Biochemist: How does a nanobody grip a surface where greasy side chains sit among glutamates and exposed backbone? The target is an archaeal Nmd3 N-terminal domain-containing protein.

Target: MSKSTHFNNPKYFEAIIQLRPYNQEVFEFIEKQIQNKNNQEYFISKIEELKTGIDIYFSSQRYARTLGQLLKRKFPKGELLITKKMHTRDRMTDRELSRATVLFRLKKKRDDVKEE

Starting nanobody: EVQLLESGGGEVQPGGSLRLSCAASGFTISDYFMSWYRQAPGKQREWVSVILSRTFALYAESVKGRFTISRDNAKNTLYLQMSSLRAEDTAVYYCARLINAGGRDNVDSWGQGTLVTVKP

Predicted complex (target, then binder):
């Protein structure tokens, strides 16, 4: 009898890492962290490229939160914000669905548009 | 019908370059994680590279810095640019469509393979 039935859904996710704004150094750091193919604890089900940055959908909330902390350590000037995105009480689904959003935001250079 | 058709293999001298292509039909390549694997004679098939998005790609340590994965969405085609080729790169190279990627891959479709031979 299988113990891990939630992994039958290839679109399954527990967390979204949101990287803002688009920044090559941050993306290269993320690439380095996720290139290890011997880590059975997670998979990536989806990546969305947005105008403002990139969203990466992780099957493991634990892995995504850890990656967020690594980002903050590597780029201390960045802001890390972890929030819960969804919570359901549906008895037919039988369990609490808690998904995290792990936002990592680098601050932009001071915006000179307001102060011509 | 999902179909993956590799081409561009051949014989090359050590240090040489080749570009492999994988023409996809029956699906839109940008909707999936796409990957290259290879299998040397008498060896198990091993992962080479995966493209996760236009800006994210991953590589096996043995090919990092020498191989570049890319795709052309208008042509629905995946590429592998190989340079600085070595004898140990000799293998049949396979294009693969993944259901998901990351710490482990879930491959749902394979191409027929294209042979790359690096002559000593």
């Amino acid at each position: 009898m299988s113990k891990s039935t939630h992994f039958n859904n290839p679109k399954y996710f527990e967390a979204i890492i949101q990287l803002r704004p688009y920044n090559q150094e941050v993306f290269e750091f993320i690439e380095k962290q996720i290139q290890n193919k011997n880590n059975q604890e997670y998979f990536i089900s989806k990546i969305e490229e947005l105008k403002t940055g990139i969203d990466i959908y992780f099957s493991s909330q634990r892995y995504a939160r850890t990656l967020g902390q690594l980002l903050k350590r590597k780029f201390p000037k960045g802001e890390l914000l972890i929030t819960k995105k969804m919570h359901t009480r549906d008895r037919m689904t039988d369990r609490e669905l808690s998904r995290a959003t792990v936002l990592f935001r680098l601050k932009k250079k001071r915006d000179d548009v307001k102060e011509e | 019908e999902v179909q993956l058709l590799e081409s561009g293999g051949g014989e090359v001298q050590p240090g040489g370059s080749l570009r492999l292509s994988c023409a996809a039909s029956g699906f839109t390549i940008s909707d999936y994680f796409m990957s290259w694997y290879r299998q040397a004679p008498g060896k198990q098939r091993e992962w080479v590279s995966v493209i996760l998005s236009r800006t994210f790609a991953l590589y096996a340590e043995s090919v990092k810095g020498r191989f570049t994965i890319s795709r052309d969405n208008a042509k629905n085609t995946l590429y592998l640019q190989m340079s600085s080729l070595r004898a140990e790169d000799t293998a049949v190279y396979y294009c693969a469509r993944l259901i998901n990627a990351g710490g482990r891959d879930n491959v749902d479709s394979w191409g027929q393979g294209t042979l790359v031979t690096v002559k000593p």

Structural biologist: It has to cover the hydrophobic groups while satisfying the polar ones. Initially, CDR2 meets target F27, I47 and E49, while CDR3 pairs with the backbone of target I44. Numbering is sequential along each chain, not an antibody scheme. All structures and binding changes here are computed rather than measured.

Biochemist: In the first trial, does R54→H + R104→I tighten or loosen the modelled complex?

Structural biologist: It loosens it. Originally, binder R54 hydrogen-bonds through its backbone to target E49, and binder R104 touches target Q40. The variant cannot be placed reliably, so contacts offer no explanation.

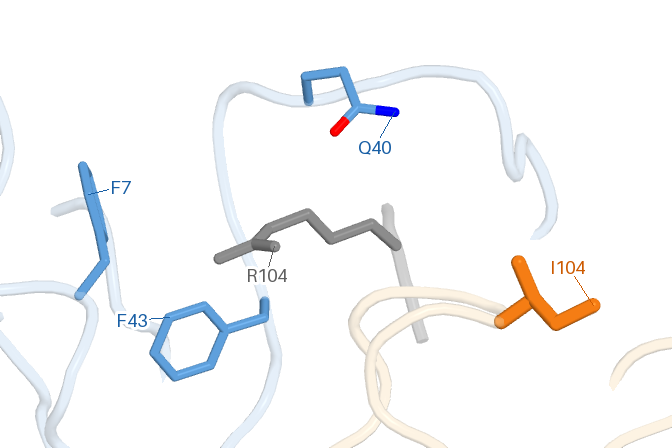
R104→I overlaid on the earlier pose, with the old side chain gray, the new one orange, and target F7, Q40 and F43 blue. In every panel, a dashed line is a polar contact in that particular model; some don't hold up in repeat predictions, and the text doesn't count them.

Biochemist: Does F56→I make the predicted association less stable?

Structural biologist: No, more stable, and the swap is kept. Isoleucine retains target F27 and I54, leaves I30 and reaches Y22 and E49. The pose shifts, and binder K64 gains a salt bridge to target E28. The smaller hydrophobe may let the nanobody settle better.

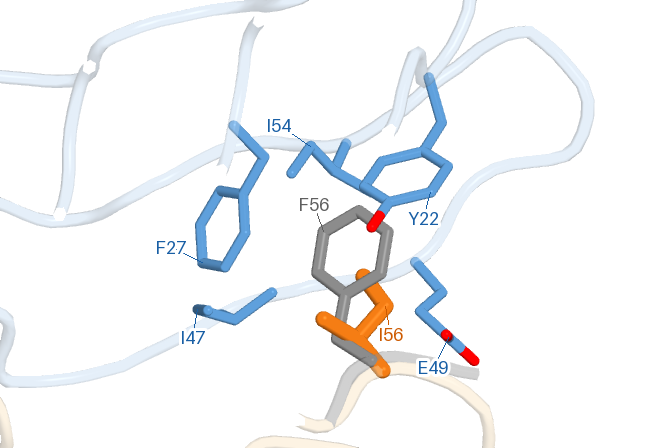
F56→I, with the old binder overlaid on the new pose, beside target Y22, F27 and I54.

Biochemist: In predicted binding, is N100→Q an improvement or a regression over the best design so far?

Structural biologist: A regression. Both amides lie against target F43, so the contacts don't explain the cost of the extra methylene.

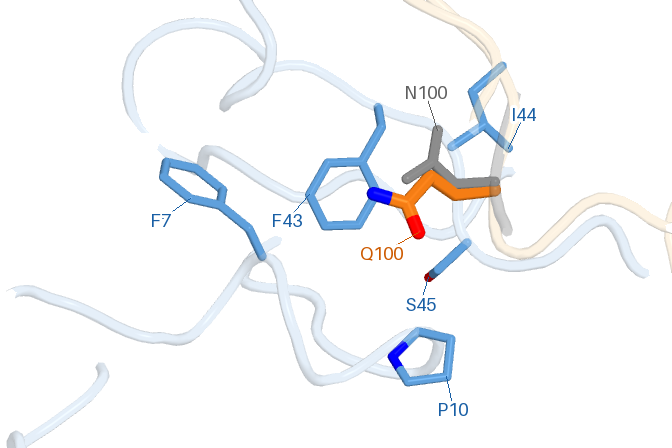
N100→Q beside target F7, P10 and F43.

Biochemist: What affinity change is expected for L52→Y + L58→S?

Structural biologist: An increase, and both carry forward. Tyrosine preserves leucine's contacts with target F27 and I47 and adds a hydrogen bond to E31. Serine trades packing against target F27, E28 and E31 for another bond to E31. Hydroxyls plausibly suit this carboxylate, though neither swap can take the credit alone.

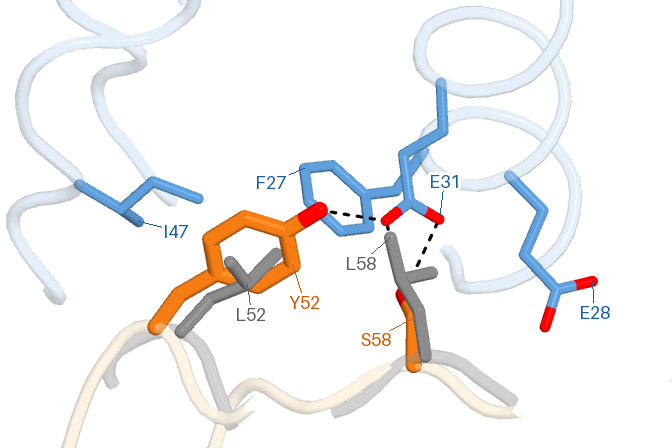
L52→Y + L58→S beside target F27, E28, E31 and I47.

Biochemist: Does A101→F tighten or loosen the modelled complex?

Structural biologist: Neither, so alanine stays. The backbone bond to target I44 persists, and the ring's added contacts with target E31, Q35 and I44 bring no evident benefit.

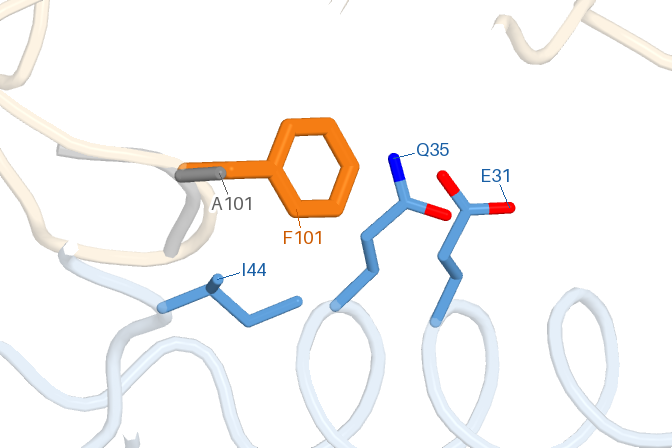
A101→F beside target E31, Q35 and I44.

Biochemist: Does F33→W + R104→L destabilize the predicted association?

Structural biologist: Yes. Tryptophan keeps target I44, S45 and K46 and adds I47, while leucine loses arginine's contact with target N38. Binder R54 and T55 also lose their backbone bonds to target E49. The larger ring may displace CDR2, but the swaps aren't separated.

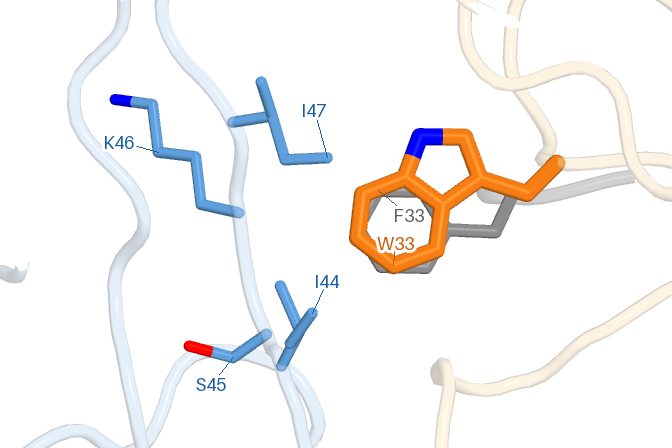
F33→W beside target I44, S45, K46 and I47.

Biochemist: For computed binding, is I56→Y an improvement or a regression?

Structural biologist: A large regression. Tyrosine still meets target Y22, E49 and I54 but loses F27 and I47. This hydrophobic patch seems to fit a branched aliphatic chain better than a ring.

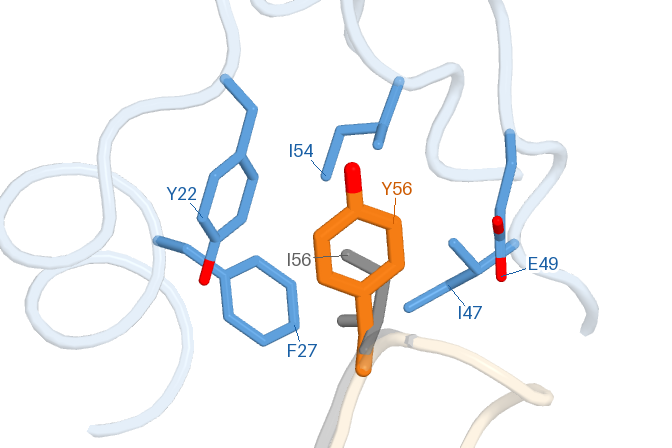
I56→Y beside target Y22, F27, I47 and I54.

Biochemist: How is affinity expected to change with Y52→M + T55→Y?

Structural biologist: Hardly at all, and neither is adopted. Methionine covers target F27 and I47 but gives up E31. At binder position 55, the side-chain bond to target E49 goes while the backbone bond survives. New CDR3 bonds to the backbone of target F7 may compensate.

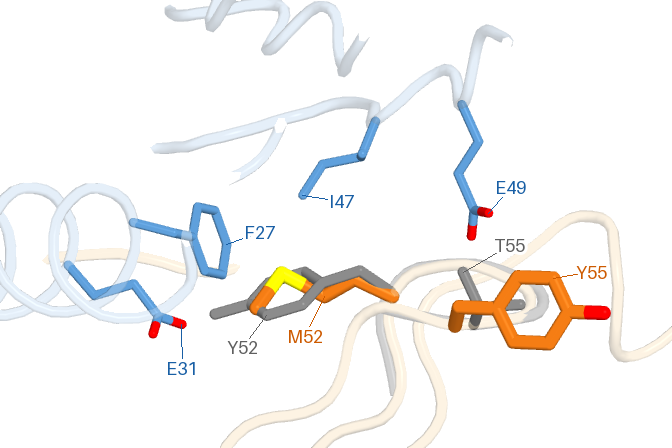
Y52→M + T55→Y beside target F27, E31, I47 and E49.

Biochemist: In the model, does Y52→E tighten or loosen the complex?

Structural biologist: It loosens it greatly. Glutamate still touches target F27, but loses I47 and replaces the hydrogen bond to E31 with a nearby like charge. The pose shifts, and repulsion is a likely cause.

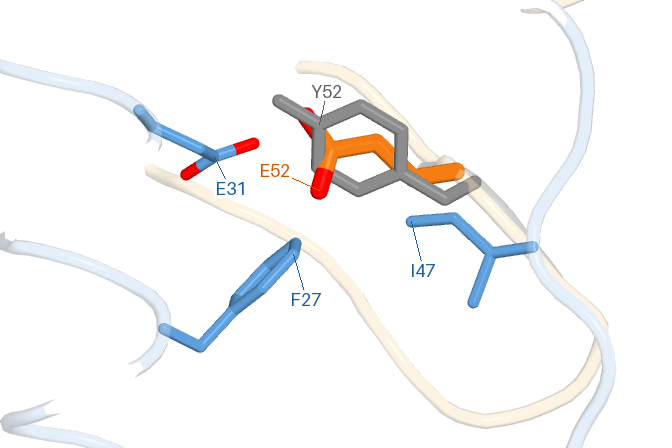
Y52→E beside target F27, E31 and I47.

Biochemist: Is the predicted association less stable with N100→F + A101→L?

Structural biologist: Yes, it is. Phenylalanine meets target F43 as asparagine does, and leucine keeps the backbone bond to target I44, leaving the loss unexplained.

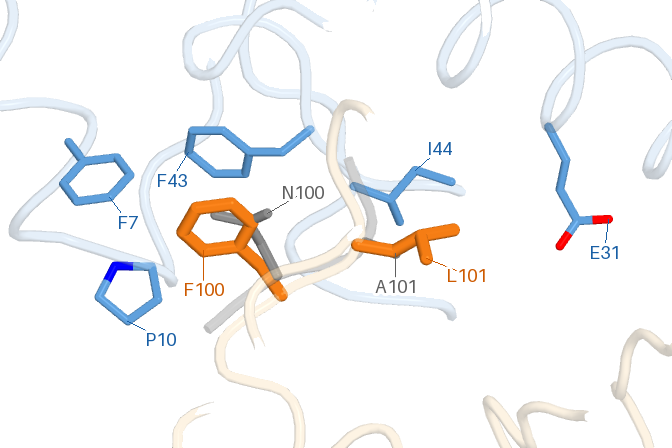
N100→F + A101→L beside target F7, F43 and I44.

Biochemist: Is G103→P an improvement or a regression in predicted binding?

Structural biologist: An improvement, and it joins the best design so far. Glycine only grazes target N38 and Y42, whereas proline rests against I34 and N38, with a backbone bond to Q35. Binder N100 and N106 also gain bonds to the backbone of target F7. Proline's rigid ring may hold CDR3 in a favorable shape.

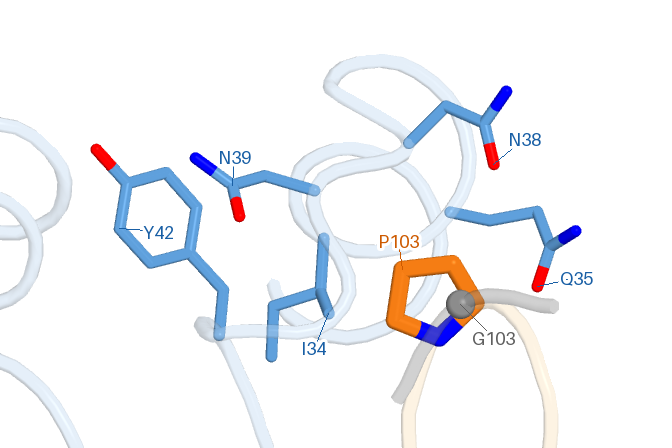
G103→P beside target I34, Q35 and N38.

Biochemist: What is the expected affinity change for A101→V?

Structural biologist: None to speak of, so alanine remains. Valine makes the same backbone bond to target I44, and a new bond from binder R104 to target Q40 brings no apparent gain.

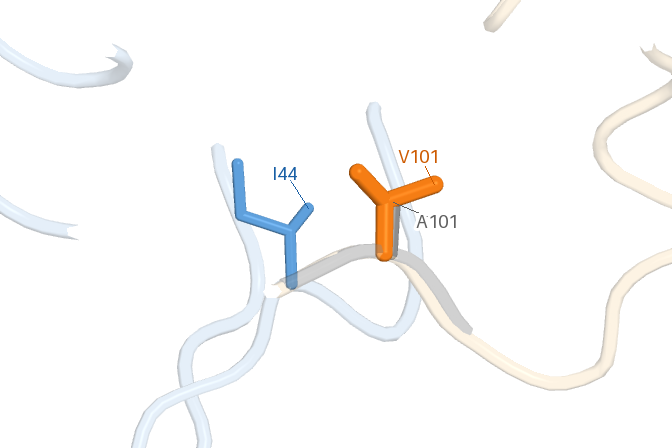
A101→V beside target I44.

Biochemist: Does A101→L alone tighten or loosen the modelled complex?

Structural biologist: It loosens it. The bond to target I44 holds, but binder N100 no longer leans on target F7. Since phenylalanine and valine are tolerated in their trials, size alone is an unlikely reason.

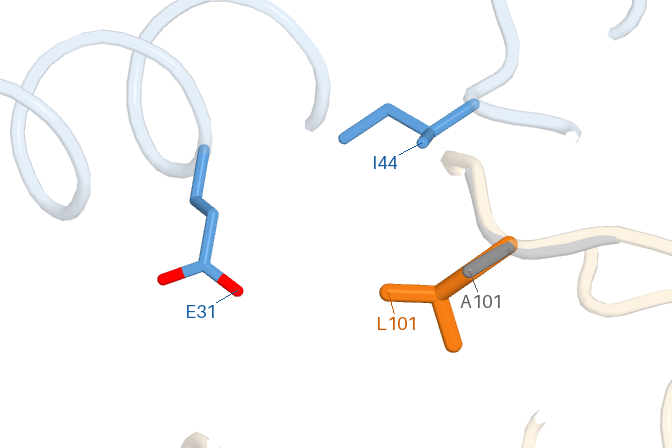
A101→L beside target E31 and I44.

Biochemist: Does F33→L make the computed association less stable?

Structural biologist: No, it is about the same, and phenylalanine stays. Leucine only skims target I44, S45 and K46, which the ring covers. Binder Y52 now reaches target I44, perhaps making up the difference.

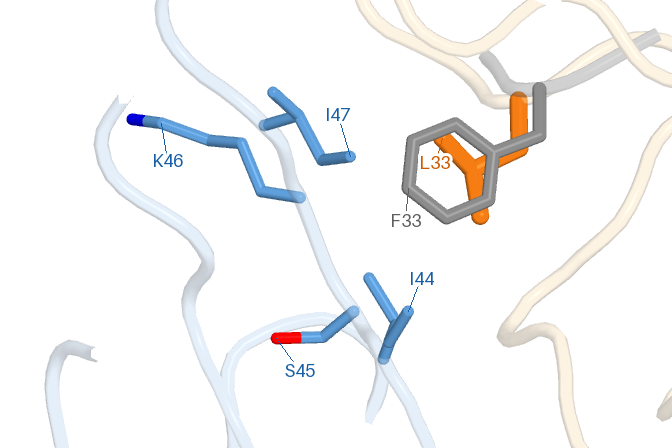
F33→L beside target I44, S45 and K46.

Biochemist: Does I99→M improve or worsen predicted binding?

Structural biologist: It performs on par and isn't kept. Methionine retains target P10 and adds a backbone bond to K11, while binder R54 gains a salt bridge to target E49. Binder N100 and N106 lose their bonds to target F7, so the changes may cancel.

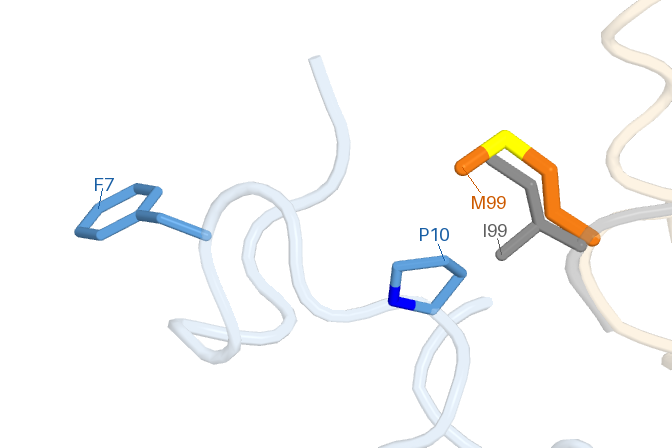
I99→M beside target F7 and P10.

Biochemist: What should I expect for affinity with I56→H + N100→I?

Structural biologist: A large predicted decrease. Histidine loses target F27. Isoleucine at binder position 100 touches target P10 and F43 but has no amide to bond with F7, and binder N106 lets go of target F7 and N8. Either swap could be responsible.

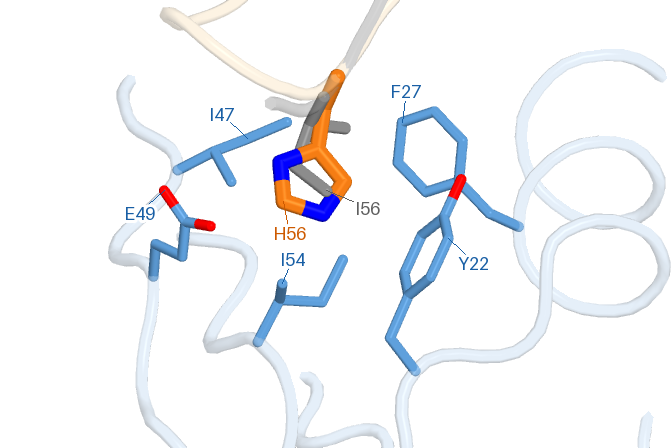
I56→H beside target Y22, F27 and I54.

Biochemist: Is the modelled complex tighter or looser with G102→Y + R104→L?

Structural biologist: Looser. Where glycine makes only faint contact, tyrosine bonds to target E31 and lies against I34, Q35 and I44. Binder position 104 stays marginal. However, binder I99 loses target P10 and binder N100 loses target F7, suggesting that the pair pulls CDR3 out of place.

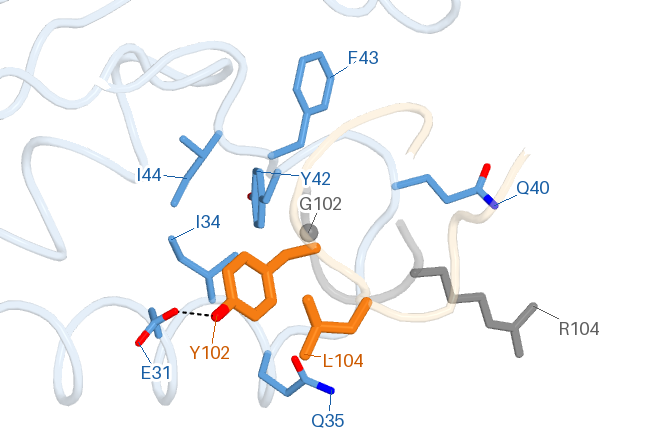
G102→Y + R104→L beside target E31, I34, Q35 and Q40.

Biochemist: Does I56→T make the predicted association less stable?

Structural biologist: Yes, much less. Threonine keeps target F27 but loses Y22, E49 and I54. Although branched like isoleucine, it is probably too short and polar to fill this patch.

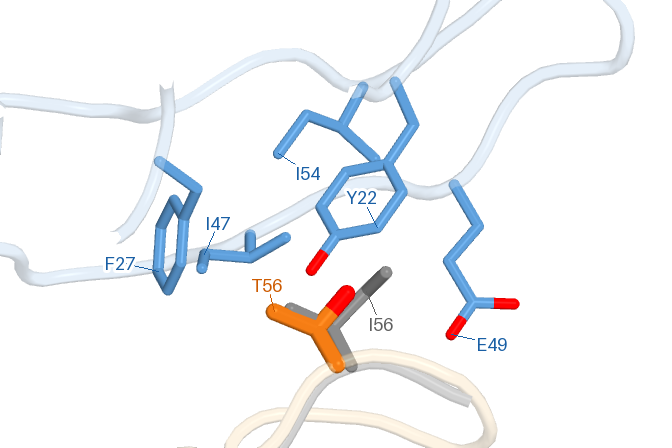
I56→T beside target Y22, F27, E49 and I54.

Biochemist: Which design is best overall?

Structural biologist: The one carrying L52→Y + F56→I + L58→S + G103→P, which is predicted to bind far better than the start, with a confidently modelled interface.

Final nanobody: EVQLLESGGGEVQPGGSLRLSCAASGFTISDYFMSWYRQAPGKQREWVSVIYSRTIASYAESVKGRFTISRDNAKNTLYLQMSSLRAEDTAVYYCARLINAGPRDNVDSWGQGTLVTVKP

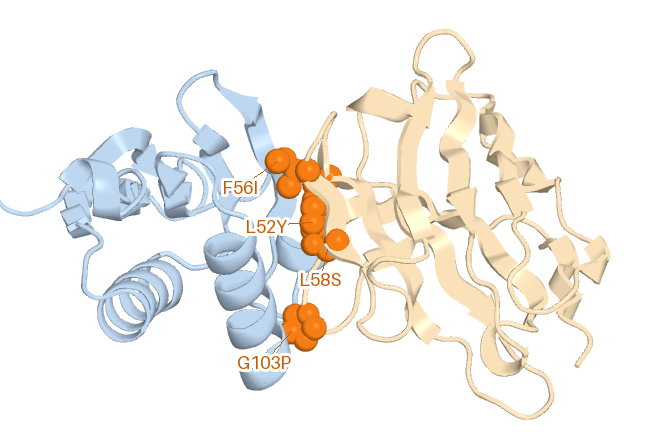
The whole final complex, with the target pale blue, the binder pale orange and the changed side chains as orange spheres.

Biochemist: So what does this target want from a binder?

Structural biologist: In CDR2, the predictions favor isoleucine at position 56, against target Y22, F27 and I54. They also favor the hydroxyl pair of binder Y52 and S58 facing target E31, and intact backbone bonds from binder R54 and T55 to target E49.

In CDR3, they favor proline at 103 against target I34 and N38, and asparagine at 100, which joins binder N106 in bonding to target F7. Alanine suffices at binder position 101, whose backbone pairs with target I44. Binder positions 33 and 99 tolerate leucine and methionine respectively.

They disfavor rings or a short polar residue at binder position 56, negative charge at 52, glutamine at 100 and leucine at 101. Added bulk deserves caution, because new local contacts can come with the loss of hydrogen bonds elsewhere.